Changes to a minibinder against a Pseudovibrio amidohydrolase

The target, an amidohydrolase from an unclassified Pseudovibrio, or possibly one domain of it: MDDGRAIYYDTPEYAPFWQTVEELNVPFYLHPAMPSETCAYKGREFMLGPVFGFAVETLLHSYRLIGSGLFDRHPNLNIVLGHLAEAYAFTVWRSDRWLQDFSKGYEAEKEISYYFRHIFLLRLPEISLHNPS

The starting design, a 94-residue minibinder: SEELRRLLLRSLEQQAARDPEAREMVKFLRRLLEDGDDSELSMLAVIAALRYTSAKAMLHFYKKHRPDQKHIIRQVEEEAQSAFSAFRFLKRRA

Folding the sequences together gives this model.
Amino acid sequence: MDDGRAIYYDTPEYAPFWQTVEELNVPFYLHPAMPSETCAYKGREFMLGPVFGFAVETLLHSYRLIGSGLFDRHPNLNIVLGHLAEAYAFTVWRSDRWLQDFSKGYEAEKEISYYFRHIFLLRLPEISLHNPS
Amino acid sequence: SEELRRLLLRSLEQQAARDPEAREMVKFLRRLLEDGDDSELSMLAVIAALRYTSAKAMLHFYKKHRPDQKHIIRQVEEEAQSAFSAFRFLKRRA
């Protein structure tokens, strides 16, 4: 029963998916998606999409992929992120520091920032968000 | 970035023999790299090509390993179609 449950691609059943991506040399766009868990958004549905929820879900999925050791098994994968480039830069420094003390369930060999630098390609708008027109 | 465009081009070139949409995208990306074109419209077209390529990889996986997931397959087919339409729209304006 898949209804109402988060589906994350870090689980073993999706290993063939990542083999396909690697074999095709696809720089994989981790598409922004509505959060699978929407209970906390009830009454504030404006948050679900691009205002907030796309970014949070993408960040959560990215950390699950990193922590699963996927990128040690497939070091030639590249992930492209939309939304959240700034949040990633802010978050990664804290994550590396606290990972030393809170590592349960972290199966990767390196710090989170290593994968951020070597696997992830950010869709950074060097063209700025400061141009509202 | 230029790195993204080169990675995407390599992937699309692998698929071009069997995929006319990929062939069209290869032509566009080669032109952008040759001309050094990094305009906003051109980069949006590159993102549309990236969406297309990613959707096709998802389709390869689901059709082969999870053909039971018909609702996901339909959604990803729609994403691939939408991404290609967006690519052609943006390419013409770039």

The site centres on a target helix carrying P16, F17, T20, E23 and L24 and the loop that follows it, N25 to Y29, with the strand residues V80 and L121 nearby. From the binder's first helix, L4, L7 and L8 gather around target P27, while S11 and Q14 hydrogen-bond to the backbone of target L24 and E23, respectively. The binder's third helix runs across the site, from I47 beside target R123 to H65 against target P16.

All structures and binding effects here are computed predictions, not experimental findings. Each mutant is made from the best design so far, called the template, and every change is in the binder.

The first mutant combines I47→H and T53→A on the third helix, and it ranks better than the start. Where I47 only leans on target R123, histidine also hydrogen-bonds to it and reaches target Y29. Alanine gives up most of the threonine's contact with target V26, which binder S11 now meets. A ring that can both pack and hydrogen-bond plausibly suits this spot, but neither change is tested alone. Both are carried forward in the new template.

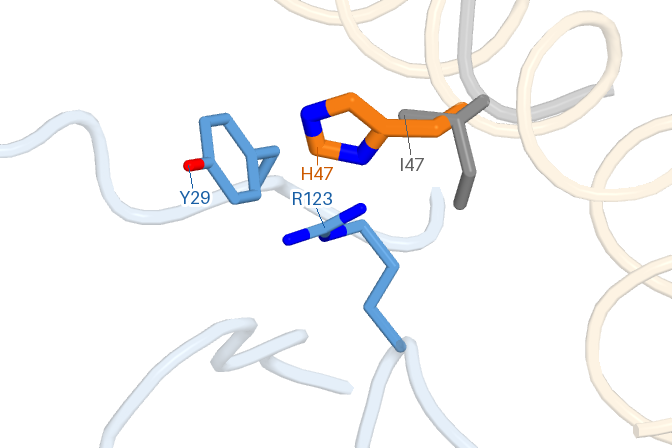
I47→H beside target Y29 and R123, with the old side chain in gray, the new one in orange and target residues in blue. Each close-up shows one of several predicted models, with close polar atoms joined by dashes; some don't hold up in repeat predictions, and the text doesn't count them.

With L44→M, A57→R and F61→M, predicted binding is greatly reduced. In the template, L44 has no lasting contact, A57 sits just off target T20, V21, L24 and V26, and F61 lies against target Y14, P16 and F17. The mutant cannot be placed reliably, so I can only infer that arginine crowds a largely nonpolar space or that methionine replaces the ring poorly.

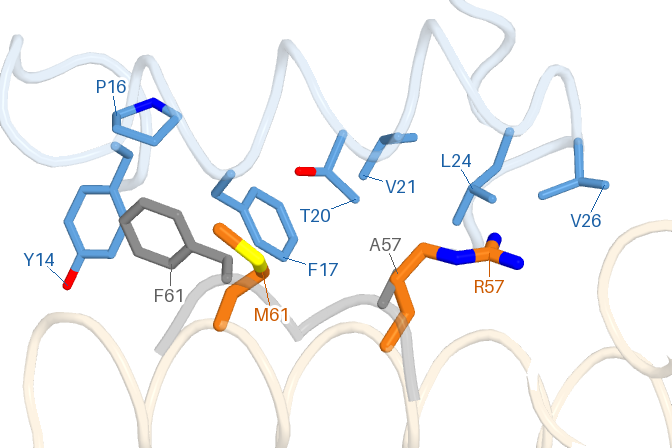
F61→M and A57→R with target Y14, P16, F17, T20, V21, L24 and V26.

Pairing L50→T with A57→P gives a mutant that ranks worse. L50 spans target P27, Y29 and V80, whereas threonine reaches only V80. Proline gains packing against target F17, T20, V21 and V26, yet binder L7, S11 and F61 lose touch with target P27, V26 and P16, respectively. Proline lacks the amide hydrogen that a helix uses, so it may distort the third helix and shift the wider fit.

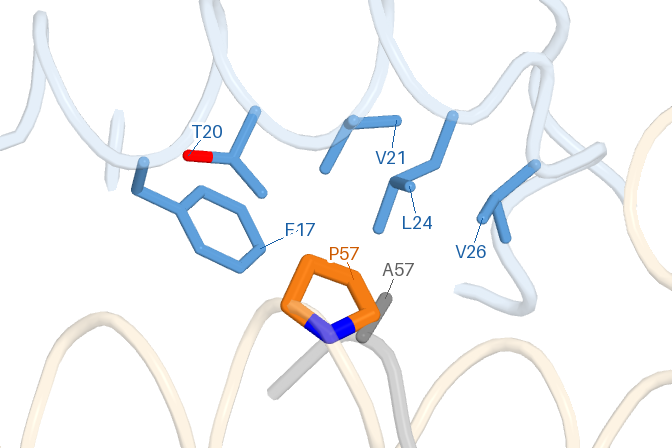
A57→P among target F17, T20, V21, L24 and V26.

Next come L4→F and F61→V, and predicted affinity falls steeply. L4 normally rests against target P27, V80 and L121, well away from the patch under binder F61. No dependable complex emerges. Valine is probably too short to cover target Y14, P16 and F17, and phenylalanine may fit the leucine's place badly, but the two effects cannot be separated.

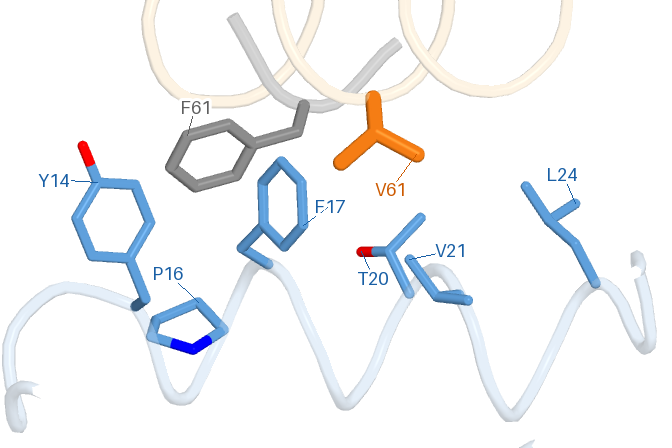
F61→V with target Y14, P16, F17 and T20.

The combination of F61→K, R66→K and I72→V ranks far worse. Binder R66, in a loop, and I72, on the fourth helix, only graze target Y14 and I7, respectively. The mutant's position on the target is uncertain, but I suspect the lysine at 61, which offers a flexible, charged chain to a patch of rings. Three different replacements of F61 have now accompanied large losses, always alongside other changes.

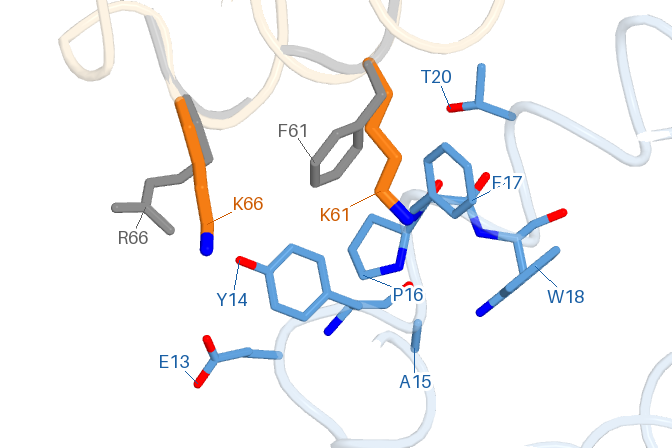
F61→K and R66→K, laid onto the template's pose, near target E13, Y14, P16 and F17.

For L4→E, S54→G and Y62→R, the predicted effect is strongly negative. Glutamate keeps target V80 and forms a salt bridge with target R123, but lets go of P27 and L121. S54 had packed against target F28 and hydrogen-bonded to the backbone of Y29; glycine loses that bond and nearly all the packing, and binder M58 also leaves F28. At position 62, a hydrogen bond to target Y9 is traded for one to Y14. The new polar contacts apparently cannot repay these losses, and glycine may also loosen the helix.

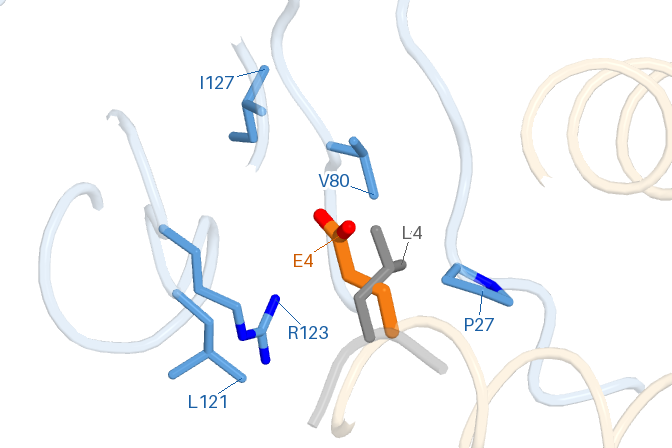
L4→E with target P27, V80, L121 and R123.

Introducing L4→F, A53→M and A57→I is predicted to weaken binding greatly. Phenylalanine retains only target P27 of the leucine's partners, methionine still just skims target V26, and isoleucine settles against target L24. Binder S54 gains packing with target Y29, but binder L8 comes off target P27 and binder R10 loses its hydrogen bond and packing with target N25. The added bulk may be nudging the first helix out of place.

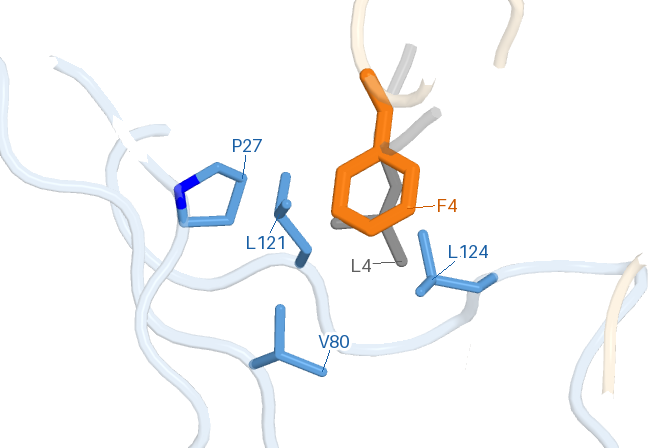
L4→F with target P27, V80, L121 and L124.

The mutant carrying S11→A, L50→N and Y62→L ranks far worse. Alanine still meets target V26 but loses N25 and the hydrogen bond to the L24 backbone. Nearby, binder R10 releases target N25 and binder Q14 loses its bond to the backbone of target E23. Leucine at 62 cannot make the tyrosine's hydrogen bond to target Y9, while asparagine at 50 exchanges nonpolar packing for a bond to the backbone of target P27. The lost hydrogen bonds are a plausible cause, though no single change can be blamed.

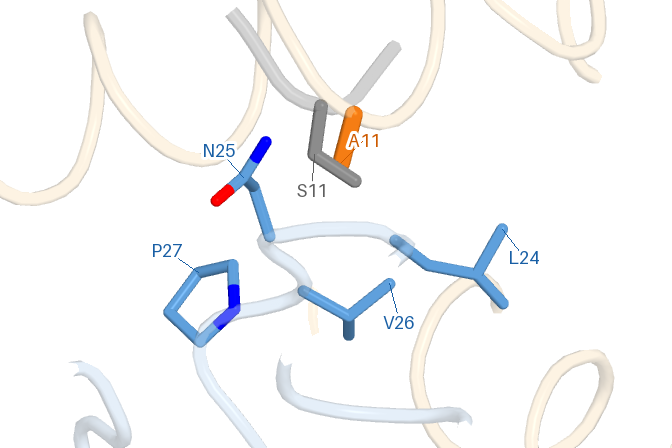
S11→A beside target L24, N25, V26 and P27.

When S11→I is joined by H65→I, predicted affinity falls sharply. In the template, S11 bonds to the backbone at the end of the target helix, and H65 rests on target P16. There is no trustworthy arrangement of the mutant to inspect, but isoleucine has no hydroxyl to keep the serine's bond and may be too large for its place.

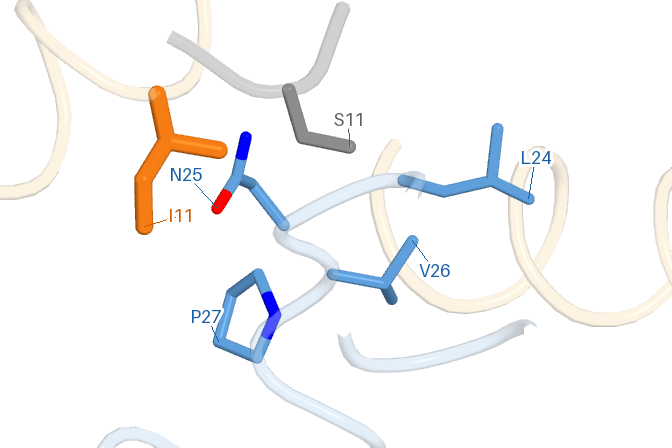
S11→I, laid onto the template's pose, beside target L24, N25, V26 and P27.

Together, E3→R, H47→I and E79→Q leave predicted binding essentially unchanged. Arginine packs against target L121, which E3 only brushes, and glutamine loses a faint contact with target H31. Restoring isoleucine at 47 keeps the packing with target R123 but removes the hydrogen bond and the contact with target Y29. Either the histidine matters less than it first seemed, or the changes offset one another. The template stays as it is.

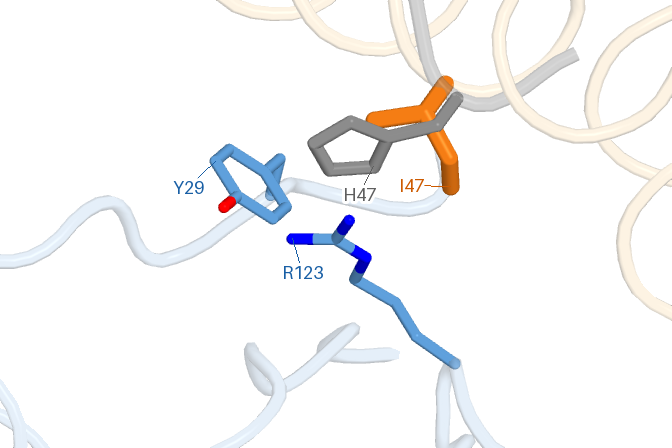
H47→I with target Y29 and R123.

A mutant with H47→E and Q69→E ranks about the same as the template. One might expect glutamate at 47 to pair with target R123, but it leaves both R123 and Y29 for target L124. Position 69, in a binder loop, makes no lasting contact either way. Binder R66 gains a hydrogen bond to the backbone of target E13, while binder R10 loses target N25. Position 47 looks tolerant, and neither change is kept.

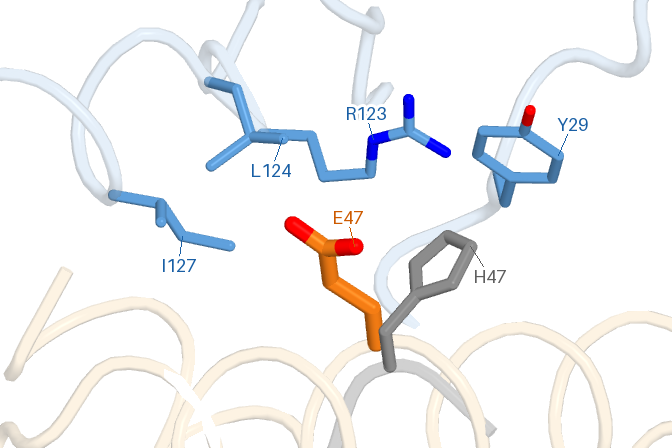
H47→E with target Y29, R123, L124 and I127.

The predicted effect of S11→L with S54→I is strongly negative. The two serines hydrogen-bond to the target backbone, at L24 and Y29 respectively, and the mutant finds no convincing placement. A serine that reaches the main chain sits close to the target, so larger nonpolar side chains probably cost both the bonds and the close approach.

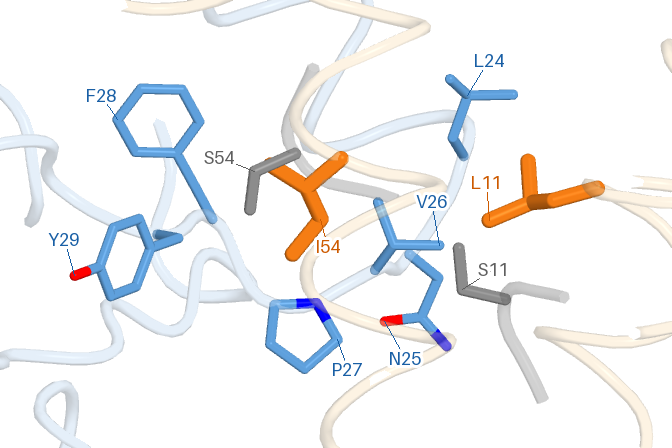
S54→I and S11→L along target residues L24 to Y29.

With L4→V and A53→E, predicted binding is much reduced. The modelled complex is too uncertain to read. Valine may fall short of the surface that L4 covers on target P27, V80 and L121, and glutamate would put a charge beside the nonpolar target V26, which A53 lightly touches. Either could account for the loss.

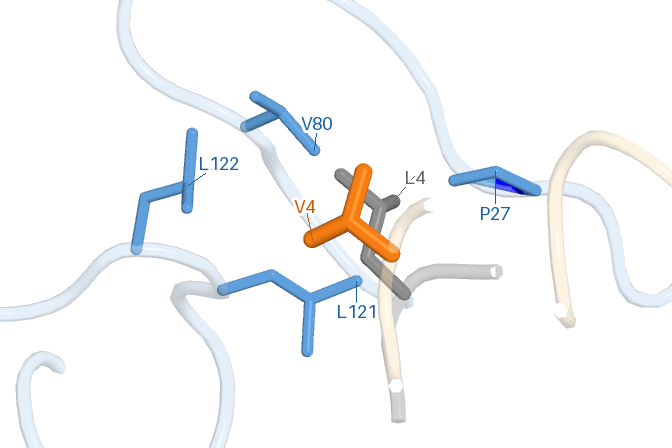
L4→V with target P27, V80, L121 and L122.

The next mutant makes M43→D, L50→N and K56→M on the third helix, and predicted affinity rises. Asparagine again trades the leucine's packing against target P27, Y29 and V80 for a hydrogen bond to the P27 backbone, and binder E3 now lies against target L121. Positions 43 and 56 have no lasting target contact before or after, so contacts do not explain any part they play. L50→N has now appeared in both a gain and a large loss, which points to S11→A or Y62→L in that loss without proving that asparagine causes this gain. All three changes enter the template.

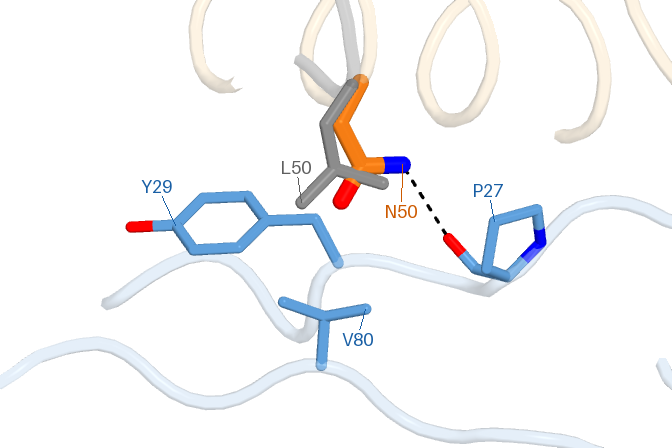
L50→N with target P27, Y29 and V80.

On this template, L7→N and N50→D are predicted to weaken binding severely. L7 had packed against target P27 and N78, and N50 had bonded to the P27 backbone; the mutant has no reliable bound geometry. A proline backbone offers only a carbonyl oxygen, to which asparagine can donate a hydrogen bond and charged aspartate cannot. That mismatch is a reasonable explanation, as is the loss of the leucine's nonpolar surface.

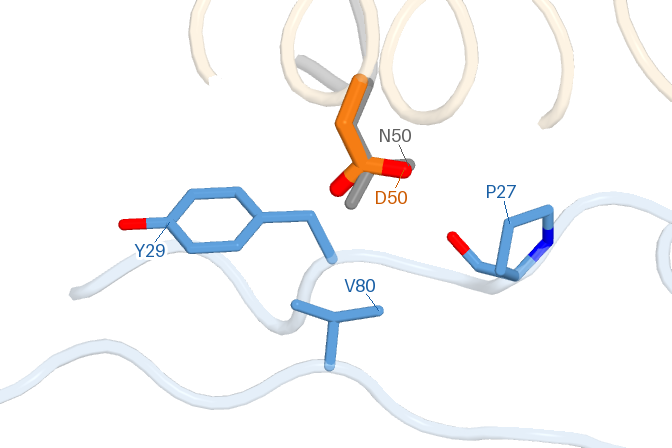
N50→D, laid onto the template's pose, with target P27, Y29 and V80.

After D37→N, K63→Q and H65→F, predicted binding is about unchanged. Positions 37 and 63 make no lasting contact in either form, and phenylalanine rests on target P16 as histidine does, suggesting that either ring serves. These changes are not kept.

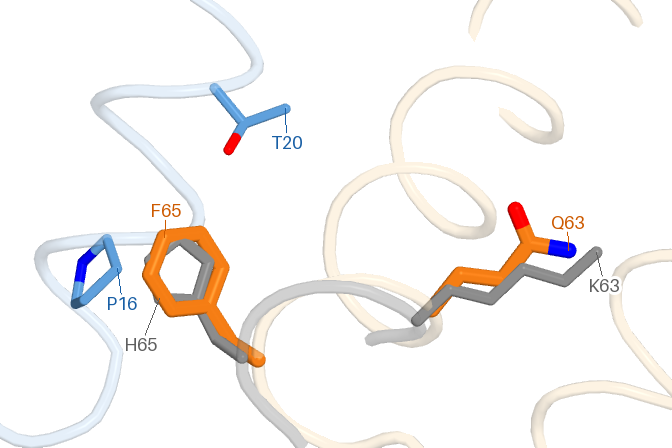
H65→F and K63→Q with target P16 and T20.

The best design overall ranks better than the start and carries M43→D, I47→H, L50→N, T53→A and K56→M. Its interface is confidently predicted and also brings I72 and Q75, on the binder's fourth helix, against target D2.

Its sequence: SEELRRLLLRSLEQQAARDPEAREMVKFLRRLLEDGDDSELSDLAVHAANRYASAMAMLHFYKKHRPDQKHIIRQVEEEAQSAFSAFRFLKRRA

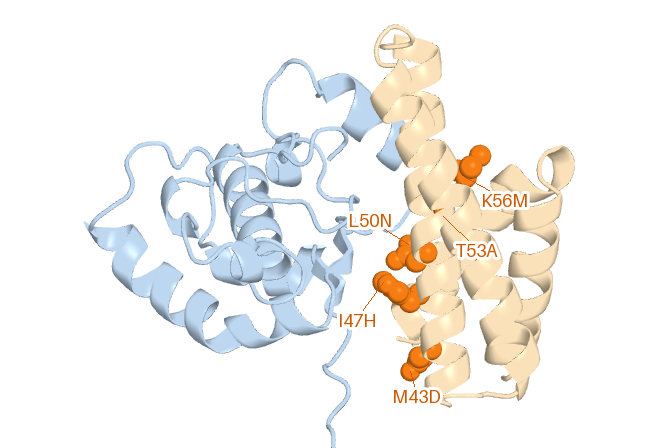
The final complex, with the target in pale blue, the binder in pale orange and side chains that differ from the start as orange spheres.

The predictions favor a binder that combines nonpolar packing with hydrogen bonds to the target's backbone, although every mutant has several changes and each preference is therefore an inference. On the binder's first helix, they favor leucines at 4, 7 and 8 around target P27, serine at 11 bonding to target L24, and the unvaried Q14 bonding to target E23 and N25. On the third, they favor serine at 54 bonding to target Y29 and phenylalanine at 61 over target Y14, P16 and F17, supported by M58 against target F17 and F28 and Y62 bonding to target Y9. Binder position 50 can pack as leucine or donate a hydrogen bond as asparagine, 47 accepts varied chemistry, and 65 takes either ring tried. The changes to avoid, by these predictions, are replacing L4, F61 or either serine, removing the tyrosine at 62, making 7 polar or 50 acidic, and putting bulk, charge or proline where the alanines at 53 and 57 face the target.